The target was bacteriophage lambda head decoration protein D.

Target sequence: MSKFVETTYTNKKSILKFPDHYVNLTVTVSDAGVTANAEGKKIVPAGTIVGGGFLASESVMAVKKNDAAAEGVLFNDVDVTYGPAPGAAMIHGFVALDKLPEVPTAEAIAALKQITFLK

Starting nanobody (VHH), numbered sequentially along the chain: QWQLVESGGGLVQAGGSLRLSCTASGFTISNRIVGWYRQTAGNEREWVAFITSSGYPFYADSVKGRFTISRDNAKNTVYLQMNSLKPEDTAVYYCATNKRPYHPPGIATLYWGQGTPVTVSS

Backbone model:
Amino acid sequence: MSKFVETTYTNKKSILKFPDHYVNLTVTVSDAGVTANAEGKKIVPAGTIVGGGFLASESVMAVKKNDAAAEGVLFNDVDVTYGPAPGAAMIHGFVALDKLPEVPTAEAIAALKQITFLK
Amino acid sequence: QWQLVESGGGLVQAGGSLRLSCTASGFTISNRIVGWYRQTAGNEREWVAFITSSGYPFYADSVKGRFTISRDNAKNTVYLQMNSLKPEDTAVYYCATNKRPYHPPGIATLYWGQGTPVTVSS
């Protein structure tokens, strides 16, 4: 019997296939191109494929890059309503495909050499 | 108790300078991204600057070249040096940081300070 009834966070949307095997990198998540939801909040959802150069440099914000420039998968939802905000990008691990907000392109999968996408 | 406390705000003439400080107590900021936001009367908060754990800064276009963010991890403090101030920089300035060094599954939550008011007169 679980006592975590109060956990109504997006933890039910975990992208991990294997929860004990992953590596995250702290990133600054850009608000570029993010539209407000019905509640007026701008959310970059967990599972968004991100890139743009942040593996090479902390100077680069993580942006949506579901293409050959992919560098990681956003680990948790990030609220960017007020502008860029801190987040976590998974750079190595095992991702459940059915938990992603968008289907990864073949180019993104090929770029993400340390991430395995599983059914 | 975990807090972020901003200080250094005040009244300054256009073209002047102020240095804001953001000091954390109850937790360590050395492995965190710390940011500054500002809010003018009747408007939403807007992002001003971030500094990474290693000290790399990001700036909003409206403040690039005029503002410098820095950190002193030994003092658990982040600074915003504001030069060449303009009347449109008048706002309450808030610092914020992520709740945890990395974000487990779930919504990222920012800790906010109480704010320090800055008024730039022409």
């Amino acid at each position: 019997m679980s006592k975590f009834v109060e956990t109504t966070y997006t933890n039910k949307k975990s992208i991990l296939k294997f929860p004990d095997h992953y590596v995250n990198l702290t990133v600054t998540v850009s608000d570029a191109g993010v539209t407000a939801n019905a509640e007026g909040k701008k959310i970059v959802p967990a599972g968004t494929i991100v890139g743009g150069g942040f593996l090479a440099s902390e100077s680069v914000m993580a942006v949506k890059k579901n293409d050959a420039a992919a560098e990681g998968v956003l680990f948790n939802d990030v609220d960017v309503t007020y502008g860029p905000a801190p987040g976590a990008a998974m750079i190595h691990g095992f991702v459940a495909l059915d938990k992603l907000p968008e289907v990864p392109t073949a180019e993104a999968i090929a770029a993400l050499k340390q991430i395995t996408f599983l059914k | 108790q975990w807090q972020l406390v901003e200080s250094g705000g005040g009244l300054v003439q256009a073209g002047g300078s102020l240095r804001l400080s953001c000091t954390a107590s109850g937790f360590t900021i050395s492995n965190r991204i710390v940011g500054w936001y500002r809010q003018t009367a009747g408007n939403e908060r807007e992002w001003v600057a971030f500094i990474t754990s290693s000290g790399y800064p990001f700036y909003a276009d409206s403040v690039k070249g005029r503002f410098t963010i820095s950190r002193d991890n030994a003092k658990n403090t982040v600074y915003l040096q504001m030069n060449s101030l303009k009347p449109e920089d008048t706002a309450v300035y808030y610092c914020a940081t992520n709740k945890r060094p990395y974000h487990p599954p779930g919504i990222a939550t920012l800790y906010w300070g109480q704010g320090t008011p800055v008024t730039v007169s022409s």

All structures and binding changes described here were computational predictions for each variant, not measurements.

## Trial 1: position 103

Binder His103, in CDR3, was mutated to Asp. Its contacts were unknown, because the starting design could not be placed reliably on the target. The prediction was that binding went down. The variant could not be placed either, leaving no structural explanation, and the starting design remained the incumbent.

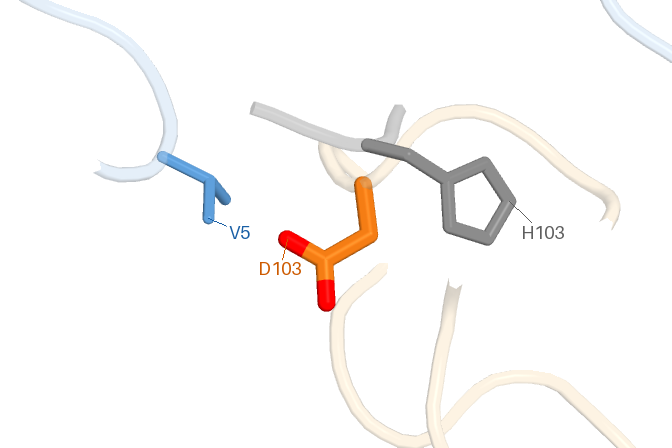
His103 to Asp near target Val5, with the old binder overlaid on the new pose (old side chain gray, new side chain orange, target residues blue). Dashes in these pictures mark polar contacts in a single prediction; only those that persist from model to model count as bonds in the text.

## Trial 2: position 110

Binder Leu110, a CDR3 residue with no assignable contacts, was mutated to Tyr. The computed outcome was essentially no change in binding. The binder's placement stayed uncertain, and the mutation was not kept.

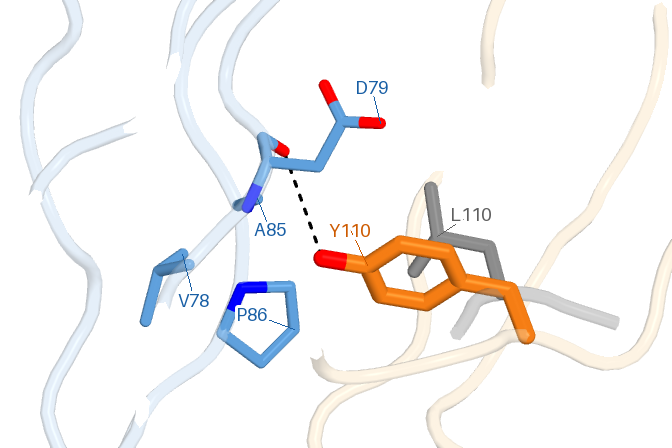
Leu110 to Tyr, with target Val78, Asp79, Ala85 and Pro86.

## Trial 3: position 107

Binder Ile107, in CDR3 and likewise without known partners, was mutated to Leu. Modeling suggested that the binder gained affinity. A credible pose emerged, with Leu107 resting against target Asp77 and Val78. Leucine branches farther from the backbone than its isomer, which may have let the loop settle more easily. This variant became the incumbent.

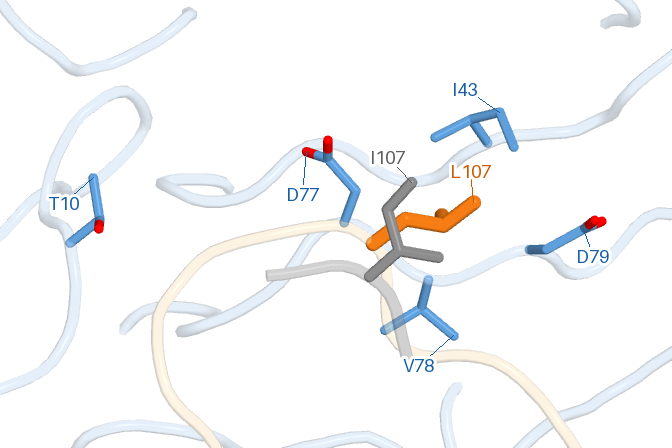
Ile107 to Leu, with target Asp77, Val78 and neighboring residues.

## Trial 4: positions 107 and 108

Binder Leu107 to Ile was combined with Ala108 to Tyr. Leu107 had touched target Asp77 and Val78, while Ala108 shared a main-chain hydrogen bond with Asp77. Predicted engagement with the target faded, and the pose became uncertain again. Undoing the previous gain could have sufficed, so the tyrosine's role was unresolved. Neither mutation was kept.

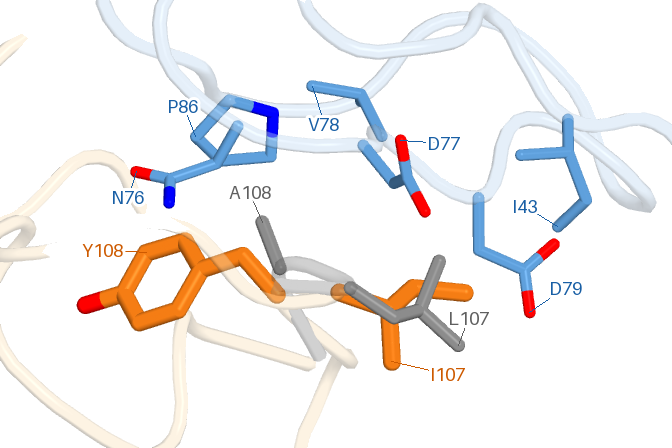
Leu107 to Ile and Ala108 to Tyr, with target Asn76, Asp77, Val78 and Pro86.

## Trial 5: position 110

Binder Leu110, which in the incumbent lay against target Pro86, was mutated to Met. The modeled effect on binding was neutral. Methionine met the same proline, suggesting that either nonpolar chain could cover its ring. Leu110 was retained.

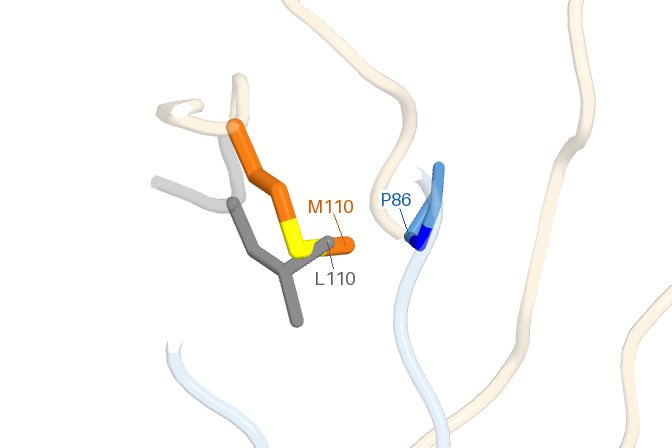
Leu110 to Met, with target Pro86.

## Trial 6: position 56

Binder Tyr56, in CDR2, was mutated to Phe. It had leaned on Glu58 and Ser59 in a target loop. The model indicated roughly unaltered binding. Phenylalanine preserved these contacts, implying that the hydroxyl contributed little. The incumbent stood.

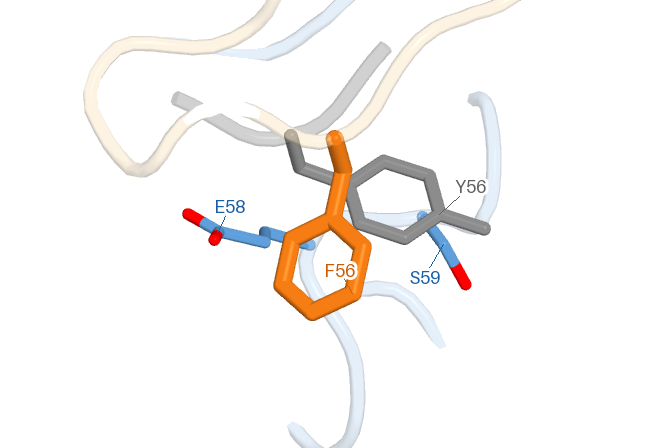
Tyr56 to Phe, with target Glu58 and Ser59.

## Trial 7: position 56

Binder Tyr56, still against target Glu58 and Ser59, was mutated to Leu. Binding was predicted to go down, and no dependable pose remained. Given the tolerance for phenylalanine, a flat aromatic ring probably covered this loop better than a shorter, branched chain. Tyr56 was retained.

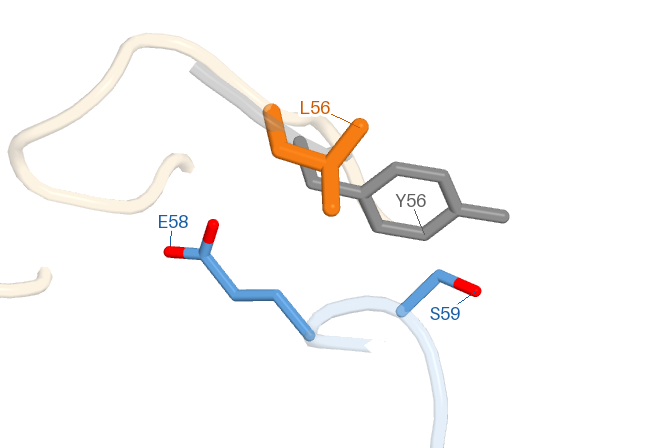
Tyr56 to Leu, with target Glu58 and Ser59.

## Trial 8: position 58

Binder Phe58, in CDR2, was mutated to Arg. Its ring had contacted target Thr28, Ser59, Val60 and Met61. The computed outcome was a decline in binding. The variant could not be positioned with confidence, but a charged group plausibly suited this uncharged, partly hydrophobic patch poorly. The mutation was discarded.

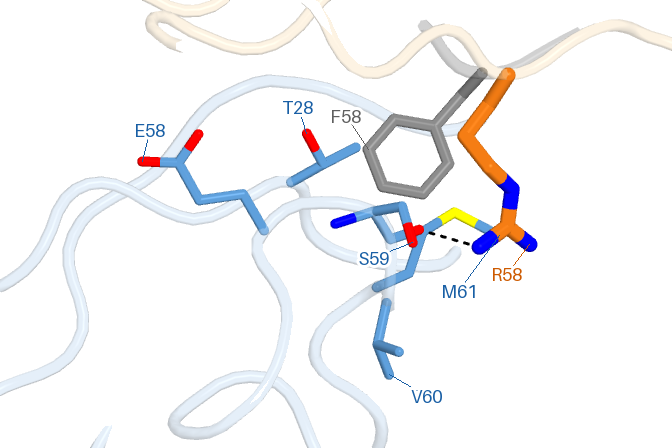
Phe58 to Arg, with target Thr28, Ser59, Val60 and Met61.

## Trial 9: position 58

Binder Phe58, on the same patch of target Thr28, Ser59, Val60 and Met61, was mutated to Leu. Modeling suggested a large gain in affinity. Leucine kept Thr28 and Ser59 but no longer reached Val60 or Met61, so added contact did not explain the gain. A smaller nonpolar side chain may have let the surrounding interface seat better. This variant, carrying Leu58 and Leu107, became the incumbent.

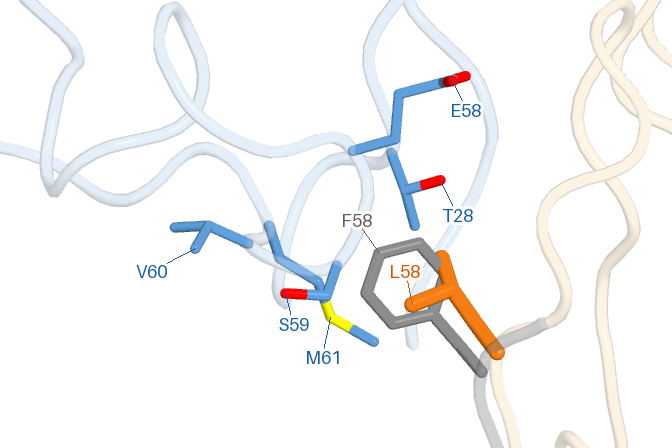
Phe58 to Leu, with target Thr28, Ser59, Val60 and Met61.

## Trial 10: positions 58 and 104

Binder Leu58 to Asp was paired with Pro104 to Glu in CDR3. Leu58 had rested on target Thr28 and Ser59, whereas Pro104 only grazed Asn11, Phe75 and Asn76. Predicted engagement faded sharply. Asp58 made marginal contact with target Ser59 and Met61, as did Glu104 with Phe75 and Asn76. Lost nonpolar packing was a plausible cause, although removing the proline's constraint on the loop could also have mattered. The incumbent stood.

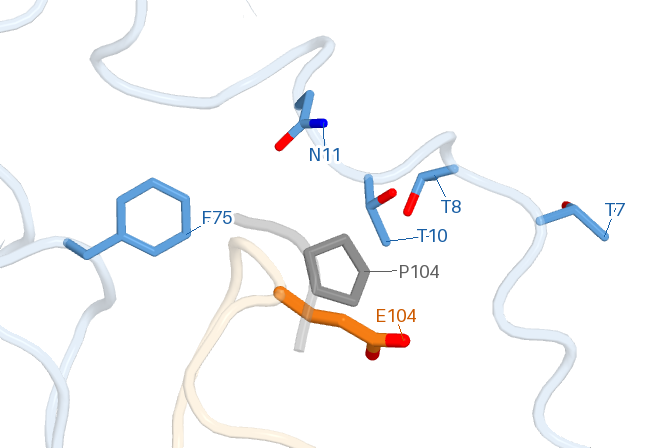
Pro104 to Glu, with target Thr10, Asn11, Phe75 and nearby residues.

## Trial 11: positions 58 and 98

Binder Leu58 to Asp was paired with Asn98 to Ile in CDR3. Leu58 had contacted target Thr28 and Ser59, and Asn98 had contacted Pro86. The modeled effect on binding was strongly negative, and the pose became unreliable. Asp58 was common to this trial and the last, making it a suspect, but it was never tested alone. Both mutations were dropped.

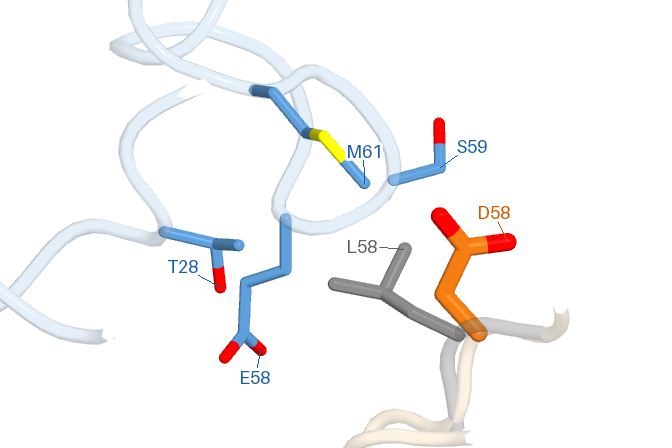
Leu58 to Asp, with the variant overlaid on the earlier pose beside target Thr28, Glu58, Ser59 and Met61.

## Trial 12: positions 105 and 107

Binder Pro105 to Glu was combined with Leu107 to Asp, both in CDR3. Pro105 had lain against target Ser14 and Phe75, and Leu107 against Asp77 and Val78. The model indicated improved binding.

The binder shifted, bringing Glu105 against Thr10 in a target helix and leaving Asp107 without a consistent partner. Binder Gly106 and Ala108 lost their main-chain hydrogen bonds to target Asp77. Elsewhere, binder Ile33 took over from Leu58 at target Thr28, while binder Phe50 and Leu58 gained contact with target Met61. Neither new carboxylate formed an evident salt bridge, so the benefit may have come from this repacking, and it could not be assigned to either mutation. The variant became the incumbent.

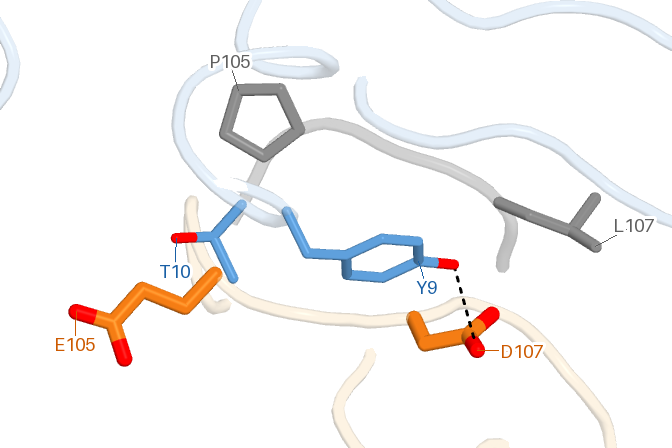
Pro105 to Glu and Leu107 to Asp, with the old binder overlaid on the new pose beside target Tyr9 and Thr10.

## Trial 13: position 50

Binder Phe50, in CDR2, was mutated to Tyr. It had nestled among target Thr28, Met61, Pro84, Ala85 and Pro86. Predicted binding went down steeply. Tyr50 formed a hydrogen bond to the Pro84 backbone but lost Met61. Binder Leu58 also left Met61 and returned to target Thr28, which binder Ile33 no longer touched. Accommodating the hydroxyl apparently cost more in packing than the hydrogen bond repaid. Phe50 was retained.

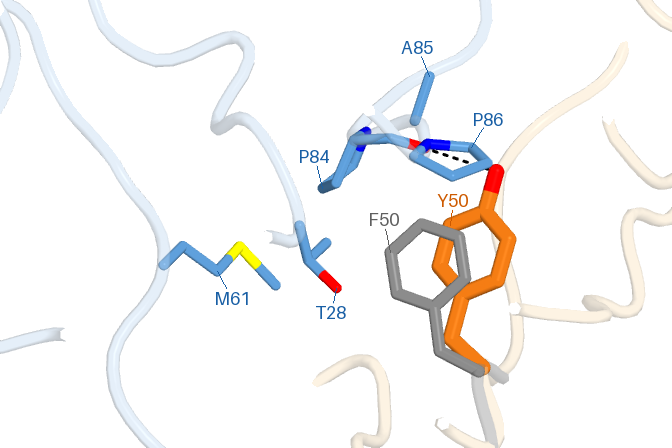
Phe50 to Tyr, with target Thr28, Met61, Pro84, Ala85 and Pro86.

## Trial 14: positions 33 and 105

Binder Ile33 to Tyr, in CDR1, was combined with Glu105 to Thr. Ile33 had covered target strand residues Thr26, Val27, Thr28 and Pro86, and Glu105 had touched Thr10. The computed outcome was a large decline in binding. Tyr33 kept those partners and added a hydrogen bond to the Thr26 backbone, while Thr105 met target Tyr9. However, binder Phe50 and Leu58 both lost target Met61. The bulkier ring may have displaced CDR2, though the mutations were not separated. Neither was kept.

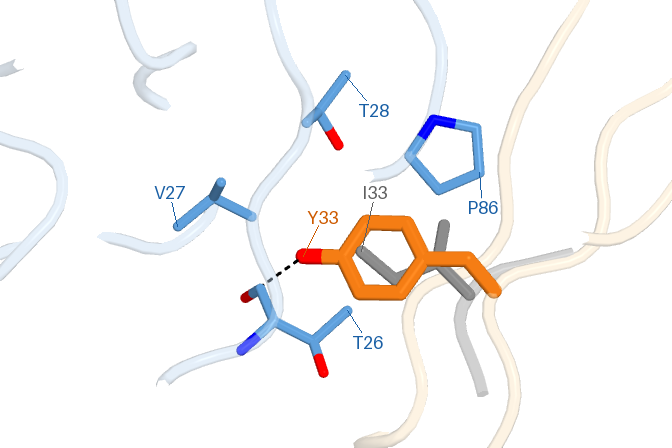
Ile33 to Tyr, with target Thr26, Val27, Thr28 and Pro86.

## Trial 15: positions 98 and 102

Binder Asn98 to Ile was combined with Tyr102 to Pro, both in CDR3. Asn98 had touched target Pro86 and hydrogen-bonded to its backbone, and Tyr102 had rested on Thr26. Modeling suggested a large loss of affinity. Ile98 still touched Pro86, but its side chain could not hydrogen-bond, and Pro102 merely brushed target Tyr9. The binder moved, gaining contacts at target Glu58 and Ser14 but surrendering those of Phe50 and Leu58 with target Met61. The missing bond, the missing ring or a stiffened loop could each have contributed. The incumbent stood.

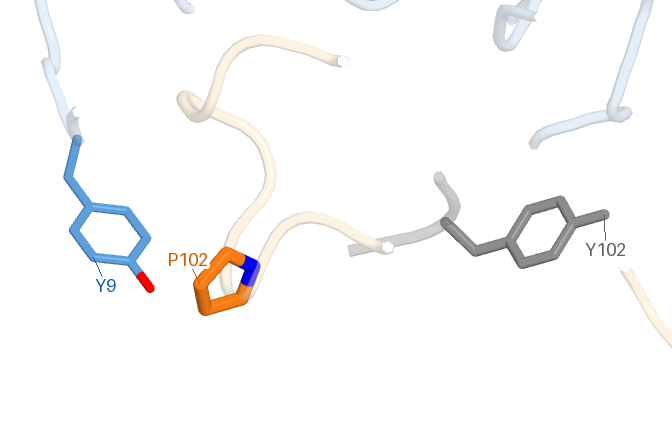
Tyr102 to Pro, with the old binder overlaid on the new pose beside target Tyr9.

## Trial 16: positions 50 and 101

Binder Phe50 to Tyr was paired with Pro101 to Lys in CDR3. Phe50 had contacted target Thr28, Met61 and Pro84 through Pro86, while Pro101 only skimmed Phe75, Asn76 and Ala88. Predicted engagement faded markedly. Tyr50 again exchanged Met61 for a hydrogen bond to the Pro84 backbone, binder Ile33 lost target Thr28, and Lys101 scarcely reached target Thr26. Trial 13 suggested that the tyrosine alone could account for the loss, leaving the lysine's effect unknown. Both mutations were discarded.

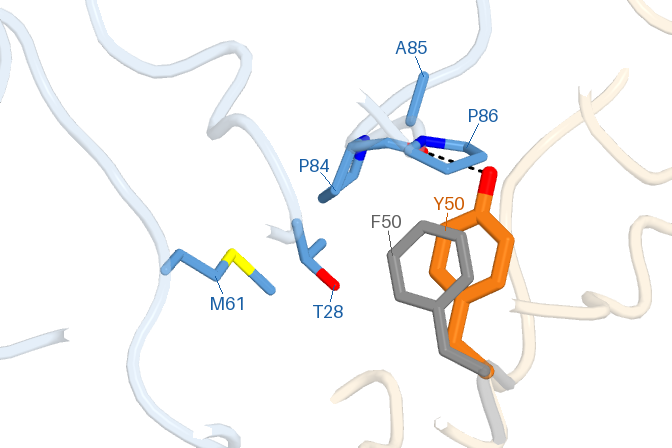
Phe50 to Tyr in the double mutant, with target Thr28, Met61, Pro84, Ala85 and Pro86.

## Final design and predicted preferences

The best design was that of trial 12, which was predicted to bind far better than the start. It differed by Phe58 to Leu, Pro105 to Glu and Ile107 to Asp.

Final sequence: QWQLVESGGGLVQAGGSLRLSCTASGFTISNRIVGWYRQTAGNEREWVAFITSSGYPLYADSVKGRFTISRDNAKNTVYLQMNSLKPEDTAVYYCATNKRPYHPEGDATLYWGQGTPVTVSS

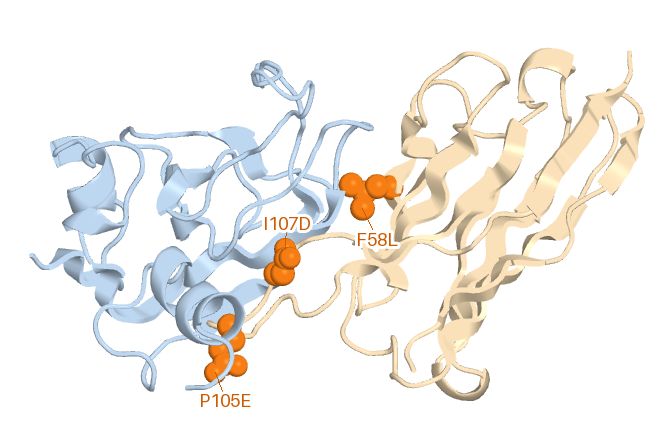
The final complex, with the target pale blue, the binder pale orange and side chains that differ from the start as orange spheres.

The final interface was modeled with confidence. Binder Ile33, Phe50, Asn98 and Tyr102 covered the target strands around Thr26, Thr28 and Pro86. In CDR2, Thr52 and Ser54 hydrogen-bonded to target Glu58, while Tyr56 and Leu58 lay along the same target loop. Framework residues Tyr37, Arg45, Trp47 and Trp112, which were never varied, gathered around target Tyr82.

The predictions favored a binder with closely fitting nonpolar side chains near target Thr28 and Met61: Phe rather than Tyr at position 50, and Leu rather than Phe or a charged residue at 58. They also favored an aromatic ring at 56, accepted Leu or Met at 110, and preferred Glu105 and Asp107 as a pair. Keeping Ile33, Asn98 and Tyr102 appeared prudent, although that evidence came only from double mutants. Larger side chains that gained a backbone hydrogen bond were best avoided where they came with lost packing on target Met61.